# Substitutions in an antibody Fv against a phosphatase domain-containing protein

The target is a tyrosine specific protein phosphatases domain-containing protein from the Terrabacteria group.

Target sequence: MKLSGLVACGIGRVITLMEEDERDWLGKPFIPYGSRLHALAAAAGRPIEVVRHPIRDGGVPTPERMRIILDDIKASHARGTPVYVHCWGGKGRTGTVVGCFLMRCGMAESESVLDMIDRMRREDPKRYDPSPENDRQREMVTFWRERS

Starting Fv, numbered sequentially along each chain: VH: QVQLLESGGKLVKPGGSLRLSCAASGFTFSDSNMIWIRQAPGKGLEWISYIFGTIDMTIYADSLMGRFTISRDNAKNSLYLQMNSLRTEDTAVYYCARARLIDTGGPNLYYPFDHWGQGTLVTVSS VL: DIVMTQSPLSLPVTPGEPASISCRSSQSLLDSSGNNRLEWYLQKPGQSPQLLIYLASTRASGVPDRFSGSGSGTDFTLKISRVEAEDAGVYYCMQGYSIPGTFGGGTKVEIK

Backbone model:
Amino acid sequence: MKLSGLVACGIGRVITLMEEDERDWLGKPFIPYGSRLHALAAAAGRPIEVVRHPIRDGGVPTPERMRIILDDIKASHARGTPVYVHCWGGKGRTGTVVGCFLMRCGMAESESVLDMIDRMRREDPKRYDPSPENDRQREMVTFWRERS
Amino acid sequence: QVQLLESGGKLVKPGGSLRLSCAASGFTFSDSNMIWIRQAPGKGLEWISYIFGTIDMTIYADSLMGRFTISRDNAKNSLYLQMNSLRTEDTAVYYCARARLIDTGGPNLYYPFDHWGQGTLVTVSS
Amino acid sequence: DIVMTQSPLSLPVTPGEPASISCRSSQSLLDSSGNNRLEWYLQKPGQSPQLLIYLASTRASGVPDRFSGSGSGTDFTLKISRVEAEDAGVYYCMQGYSIPGTFGGGTKVEIK
């Protein structure tokens, strides 16, 4: 993740889905980037917040935890604050959150949400777009339902 | 070998309640999606409810939402259907089935019902 | 809901002869990956249903090769090349495209 790019794009909130003690492929802890990001943001005259909503790598949150994440995104958009959602290693956790957000927003239906996400990834030659990576993540996206 | 055995079907008066059980063996129950399907006498098949194995979610047919509750006990390899406010039109043979997710090579999910129990008869009559 | 319509409702067949059952859906069951999400189930007399065909044309494990499924989109066919006595029962198609899944009304195959 390139921190200066986040500032340049006008991101005001970073939601990390990584667990607190999560490690990279070499077994090393991820370097805390919050202070560096805040320093870059201050230099650009633009505040950025970093928030953790942890999801186990390869997993899904409970439906209640997913609602909390989606509410955070909705509240940030309502304030006019662009949000960047990220995780490490794979893009499955981020793809799951994005998929559920599409369902919440009415931008996708159960029958087509995974197809929409897969089409976007096929059109990205480097496959950088996030998507669910296992069946339980695909299930949560496909069957995501809001509170009544 | 995969086995599913429903139990608990009996005669119940309208407005009553009944809990059905489905005992599972021969496969990893805790990872499996499970389903209840019913068949009224002389009629076709009607999908009722799904419960997922690996996510904490359930789905109900819209017409039955609120009266029926699907649940599972993975420690006992058992699936349940709690039926409340029963009506005469709920009279049916109730089947449990395993909904097996098939790898289709694409992103979309597909769950044929590859194993069914023998069914248990629920009769709702005054 | 997707409506599934089967024909005929009843099909008497002489042993050794072919049988053909039609299923039509109210909307396409073809997904973006080219898969037709249609299933066939057989319910033999006094028994629970059993899966015969999934993805419109793929036989389930242990299903004899005299059973074949075909079709795409909204029109599907189950064929039995040489009907045997054990093939008697009610055949149901089912759409596996959307939730809730919906079954056809059934075709009763009788051996005469």

All structures and outcomes described here are computed predictions, unverified by experiment.

## Round 1: heavy-chain I55L and M57L

The starting Fv is the first baseline. Leucine replaces heavy-chain Ile55, which lies against target Arg136, Glu139 and Met140, and heavy-chain Met57, which meets target Met140, Phe143 and Trp144.

The variant underperforms in silico and is dropped. It cannot be placed reliably on the target, so its contacts are unknown. Both substitutions preserve hydrophobicity, suggesting that shape matters at one or both sites.

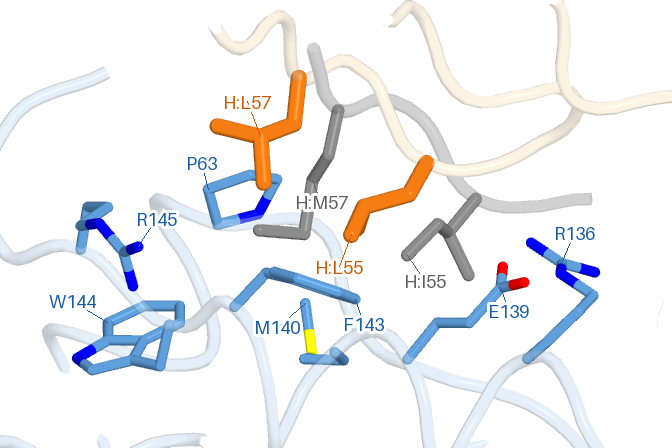
Heavy-chain I55L and M57L near target Glu139, Met140 and Phe143, with old side chains gray, new ones orange and target residues blue. Only one of the repeated predictions is pictured each time, with dashes for its possible hydrogen bonds; the description keeps to bonds found in a majority of the models.

## Round 2: heavy-chain D56Y, L101I and Y111N

Heavy-chain Asp56 touches target Pro63, and heavy-chain Leu101 touches target Asp135. Heavy-chain Tyr111 hydrogen-bonds to target Glu139 and rests against target Phe143.

With tyrosine, isoleucine and asparagine in their respective places, the modelled interface deteriorates, and the baseline stands. No dependable binding geometry emerges. Asparagine may be too short to replace Tyr111, although the other substitutions could also be responsible.

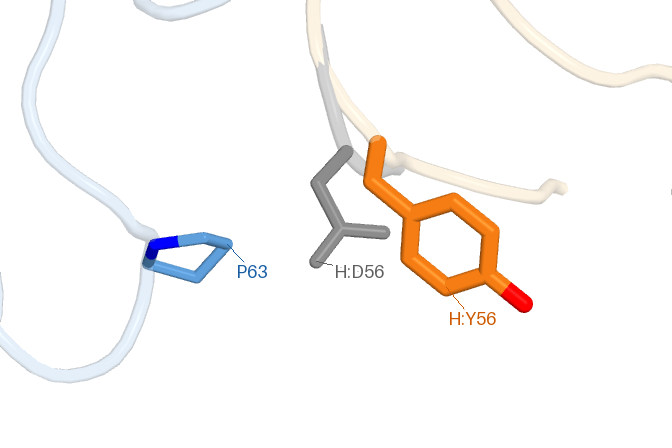
Heavy-chain D56Y beside target Pro63, with the variant superimposed on the baseline pose.

## Round 3: heavy-chain F52W and I59N, light-chain I99V

Heavy-chain Phe52 and Ile59 and light-chain Ile99 all surround target Phe143, with Phe52 also reaching target Glu139.

The combination is predicted to diminish binding and is set aside. Its placement is uncertain, but a bulkier ring or a polar amide could disturb this hydrophobic cluster.

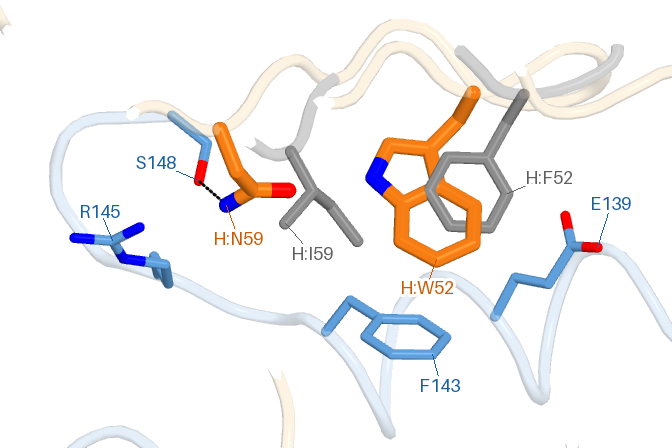
Heavy-chain F52W and I59N with target Glu139, Phe143 and Arg145.

## Round 4: heavy-chain D56Y and M57W, light-chain I99V

Aromatic residues replace heavy-chain Asp56, beside target Pro63, and heavy-chain Met57, against target Met140, Phe143 and Trp144. Light-chain Ile99, on target Phe143, shortens to valine.

This design underperforms the baseline in silico and is discarded. Without a trustworthy model of the complex, crowding by the adjacent rings is only a possibility.

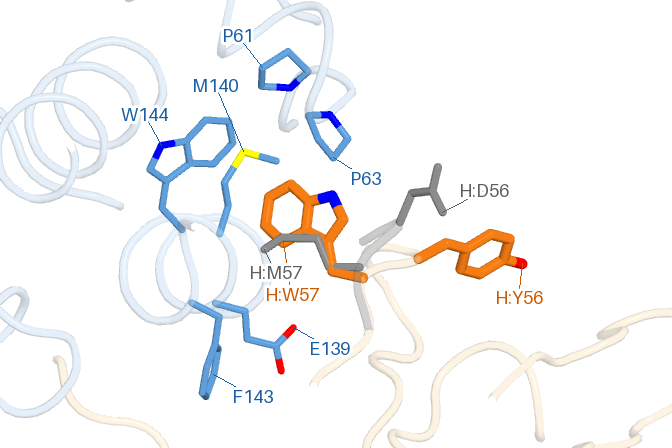
Heavy-chain M57W and D56Y, overlaid on the baseline pose, near target Pro63, Met140 and Trp144.

## Round 5: heavy-chain Y111H, light-chain S33M

Histidine replaces heavy-chain Tyr111, the partner of target Glu139 and Phe143. Methionine replaces light-chain Ser33, which has no consistent target contact.

The modelled interface deteriorates, so neither is kept. The new contacts are unresolved, though the shorter histidine may fail to reach target Glu139 as the tyrosine hydroxyl does.

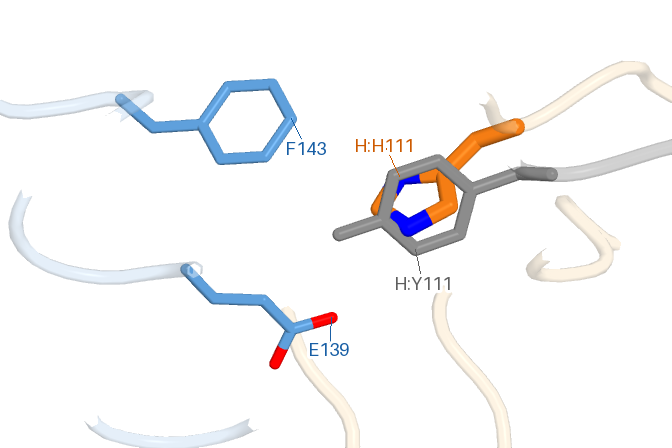
Heavy-chain Y111H beside target Glu139 and Phe143.

## Round 6: heavy-chain D56E and L101A, light-chain S32G

Heavy-chain Asp56 and Leu101 lie against target Pro63 and Asp135, respectively, while light-chain Ser32 hydrogen-bonds to target Asp115.

Diminished binding is predicted, and the baseline is retained. The variant finds no convincing orientation. Glycine lacks serine's hydroxyl and alanine offers less surface than leucine, so either could contribute.

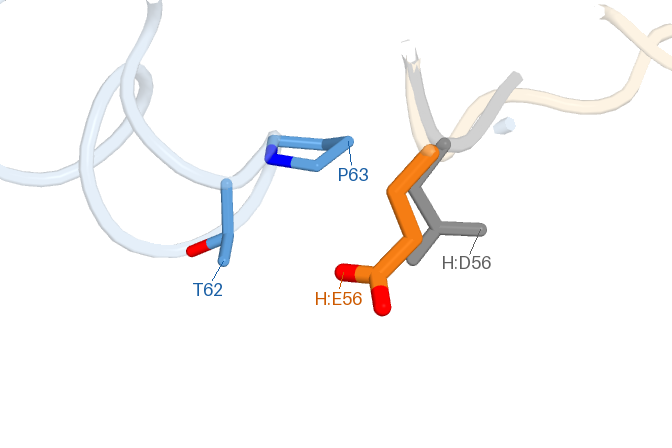
Heavy-chain D56E near target Thr62 and Pro63.

## Round 7: heavy-chain F52L and N108S, light-chain I99T

Heavy-chain Phe52 contacts target Glu139 and Phe143, and light-chain Ile99 also meets that ring. Heavy-chain Asn108 only grazes target Glu111, Leu114 and Asp115.

Predicted binding is essentially unchanged, and the substitutions are not adopted. Heavy-chain Ser108 hydrogen-bonds to target Asp115. Heavy-chain Leu52 and light-chain Thr99 still touch target Phe143, now joined by heavy-chain Tyr50, and heavy-chain Met57 reaches target Pro63. Leu52 no longer meets target Glu139, however, so gains and losses may cancel.

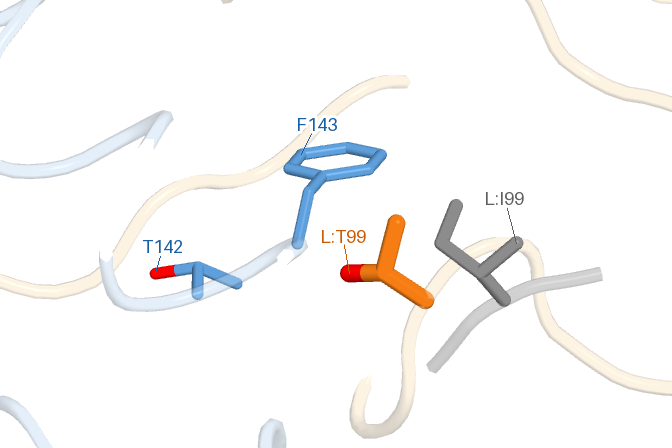
Light-chain I99T beside target Thr142 and Phe143.

## Round 8: heavy-chain I55V and Y111K, light-chain S32Y

Heavy-chain Ile55 sits against target Arg136, Glu139 and Met140. Heavy-chain Tyr111 and light-chain Ser32 hydrogen-bond to target Glu139 and Asp115, respectively.

In silico, the variant underperforms and is rejected, with no reliable contacts to inspect. Lysine could in principle pair with target Glu139, but it lacks the ring that Tyr111 sets against target Phe143.

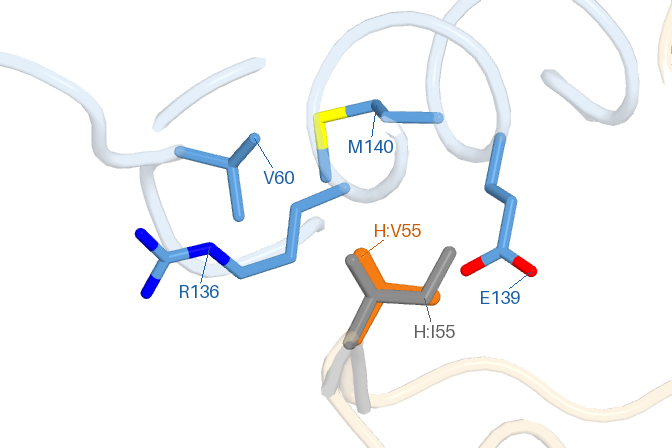
Heavy-chain I55V with target Val60, Arg136, Glu139 and Met140.

## Round 9: heavy-chain N108S, light-chain N35Y

Heavy-chain Asn108 brushes target Glu111, Leu114 and Asp115, whereas light-chain Asn35 has no lasting partner on the target.

The pair is predicted to diminish binding, leaving the baseline in place. The complex is too uncertain to explain why. Because N108S appears in the neutral round 7, suspicion falls tentatively on the bulky tyrosine.

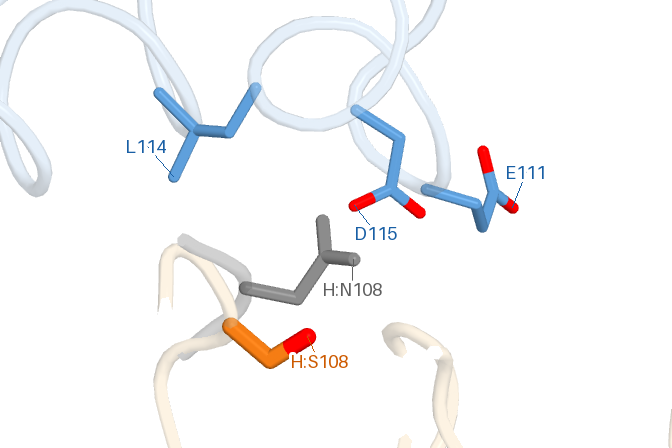
Heavy-chain N108S near target Glu111, Leu114 and Asp115.

## Round 10: heavy-chain L101K and P107K, light-chain I99V

In the heavy-chain CDR3 loop, Leu101 touches target Asp135, and Pro107 lies against target Leu114 and Asp118. Light-chain Ile99 contacts target Phe143.

The modelled interface improves greatly, and all three substitutions enter the baseline. Heavy-chain Lys101 forms a salt bridge with target Asp135. Heavy-chain Lys107 bridges to target Asp115 and Asp118 while still touching Leu114. Light-chain Val99 stays on target Phe143.

Matching acidic helices with positive charge probably drives the gain, although no substitution is tested alone. It apparently outweighs some costs: heavy-chain Tyr111 leaves target Phe143, light-chain Ser98 leaves target Glu111, and heavy-chain Asp56 approaches the like-charged target Glu64.

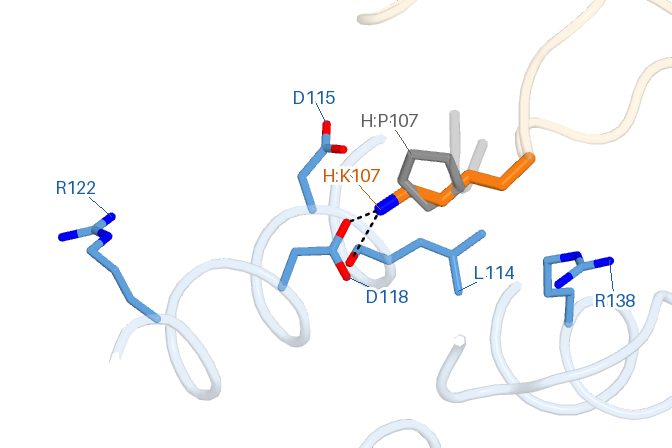
Heavy-chain P107K with target Leu114, Asp115 and Asp118.

## Round 11: heavy-chain I55K, light-chain Y97K

Lysine replaces heavy-chain Ile55, now against target Val60, Arg136, Glu139 and Met140, and light-chain Tyr97, against target Glu111.

The variant underperforms the new baseline in silico and is not kept. Heavy-chain Lys55 makes no stable contact, and heavy-chain Met57 loses target Phe143. Light-chain Lys97 touches target Glu111 without a salt bridge, while light-chain Ser32 gains a hydrogen bond to that residue's backbone. Lost hydrophobic packing is a likely cost, and a nearby acid does not guarantee an ion pair.

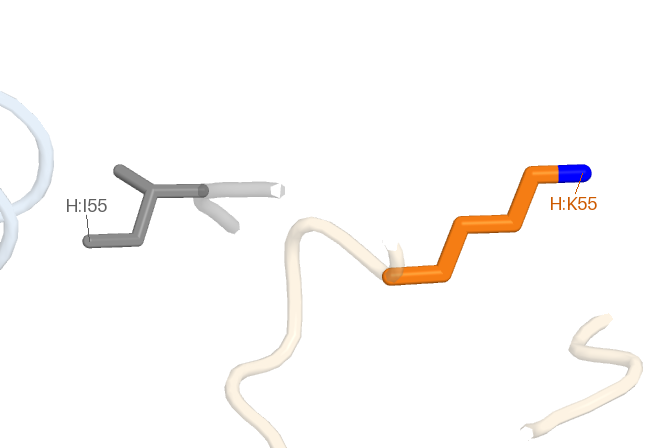
Heavy-chain I55K, with the baseline binder superimposed on the new pose and no target residue near enough to draw.

## Round 12: light-chain V99T and G101L

In the light-chain CDR3 loop, Val99 rests on target Phe143, and Gly101 makes no persistent contact.

These substitutions are predicted to diminish binding and are dropped. Light-chain Thr99 leaves target Phe143 and merely skims Arg145, while light-chain Leu101 finds no partner. Threonine does retain the ring contact in round 7, so the added leucine or the different background may contribute to its loss.

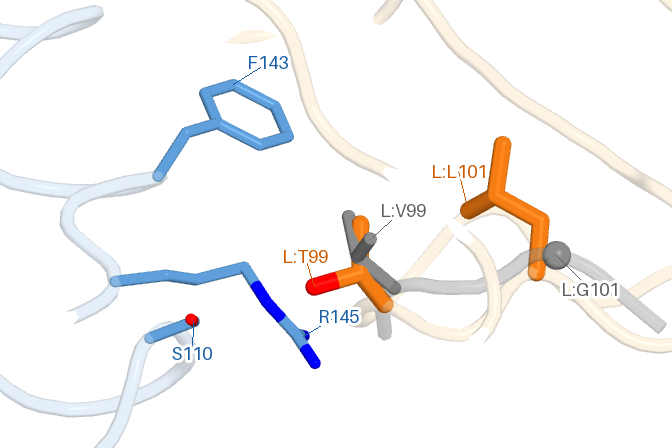
Light-chain V99T and G101L with target Ser110, Phe143 and Arg145.

## Round 13: heavy-chain F52L and T54W

In the heavy-chain CDR2 loop, Phe52 meets target Glu139 and Phe143. Heavy-chain Thr54 lies against target Arg136, linked by a backbone hydrogen bond.

The pair outperforms the baseline in silico and is carried forward. Heavy-chain Trp54 loses that bond but spans target Val60 and Arg136 and hydrogen-bonds to Glu139. Heavy-chain Ile55 shifts from those residues to target Pro63. Heavy-chain Leu52 keeps the old phenylalanine's partners, and heavy-chain Tyr50 and Tyr111 join it on target Phe143.

The indole's broad face and hydrogen-bond donor plausibly explain the gain, though the smaller leucine may help by making room.

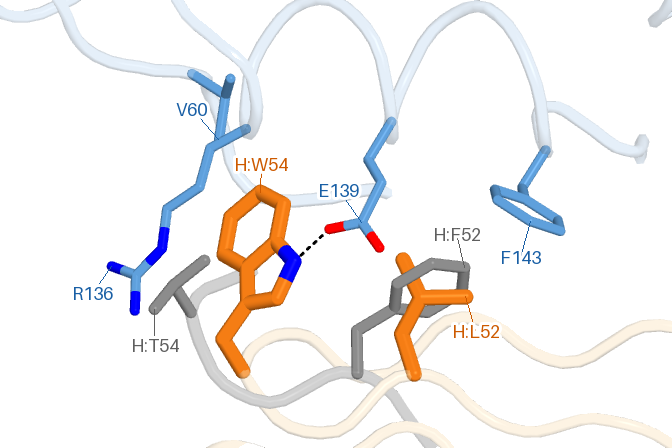
Heavy-chain T54W and F52L with target Val60, Arg136, Glu139 and Phe143.

## Round 14: heavy-chain W54D and K107Y, light-chain V99N

Heavy-chain Trp54 engages target Val60, Arg136 and Glu139, and heavy-chain Lys107 pairs with target Asp115 and Asp118. Light-chain Val99 touches target Ser110 and Phe143, with backbone hydrogen bonds to Ser110 and Arg145.

The modelled interface deteriorates sharply, and the baseline holds. Heavy-chain Asp54 retains only target Arg136, and heavy-chain Ile55 returns to its earlier partners. Heavy-chain Tyr107 trades the salt bridges for a hydrogen bond to target Asp118. Light-chain Asn99 gains a bond to target Thr142 but loses that to Arg145. Removing both the indole and the positive charge probably accounts for much of the decline.

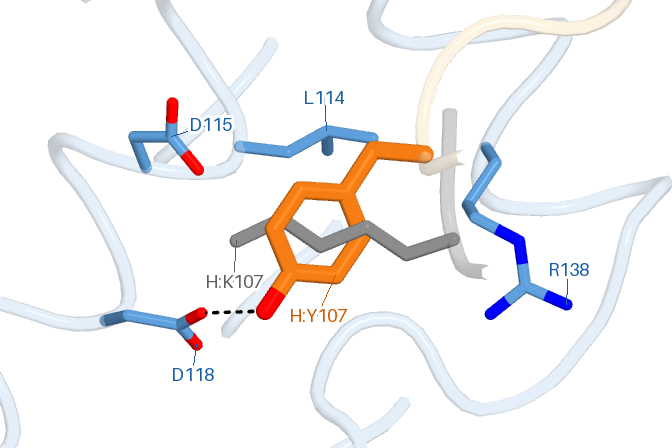
Heavy-chain K107Y near target Leu114, Asp115 and Asp118.

## Round 15: heavy-chain I59F and K101Y

Heavy-chain Ile59 lies against target Phe143 and Arg145, and heavy-chain Lys101 forms a salt bridge with target Asp135.

Binding is predicted to diminish greatly, so both substitutions are rejected. No credible arrangement of the complex results. Tyrosine cannot supply the salt bridge, and phenylalanine may crowd target Phe143, but their effects cannot be separated.

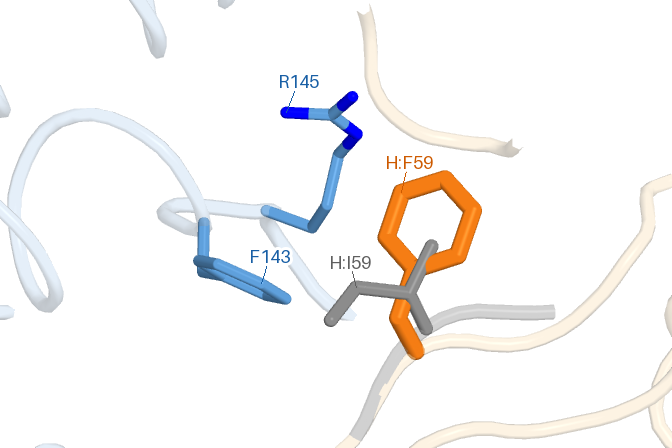
Heavy-chain I59F beside target Phe143 and Arg145.

## Heavy-chain F52L, T54W, L101K and P107K with light-chain I99V

The best design comes from round 13. It far outperforms the starting Fv in silico, although confidence in its predicted interface is only moderate.

Final sequence: VH: QVQLLESGGKLVKPGGSLRLSCAASGFTFSDSNMIWIRQAPGKGLEWISYILGWIDMTIYADSLMGRFTISRDNAKNSLYLQMNSLRTEDTAVYYCARARKIDTGGKNLYYPFDHWGQGTLVTVSS VL: DIVMTQSPLSLPVTPGEPASISCRSSQSLLDSSGNNRLEWYLQKPGQSPQLLIYLASTRASGVPDRFSGSGSGTDFTLKISRVEAEDAGVYYCMQGYSVPGTFGGGTKVEIK

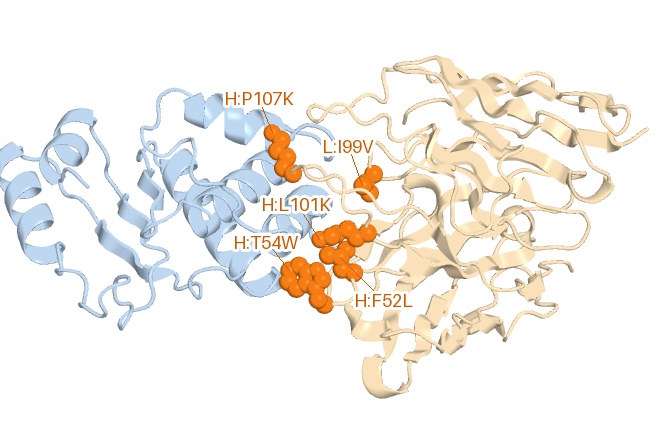
The whole final complex, with the target pale blue, the binder pale orange and side chains that differ from the start as orange spheres.

The predictions favor lysines at heavy-chain 101 and 107, facing target Asp135 and the Asp115/Asp118 pair. They also favor hydrogen-bond donors around target Glu139, supplied by heavy-chain Asn33, Trp54 and Tyr111, and a small hydroxyl at light-chain 32 for target Asp115. Target Phe143 suits a largely hydrophobic enclosure of heavy-chain Tyr50, Leu52, Met57, Ile59 and Tyr111 with light-chain Val99.

Because every substitution is tested in company, the cautions are provisional. The predictions disfavor exchanging either lysine for tyrosine, replacing heavy-chain Tyr111, putting charge at heavy-chain 54 or 55, and adding aromatic bulk at heavy-chain 57 or 59. Overall, they favor positive charge where it can reach the target's aspartates while leaving the hydrophobic packing intact.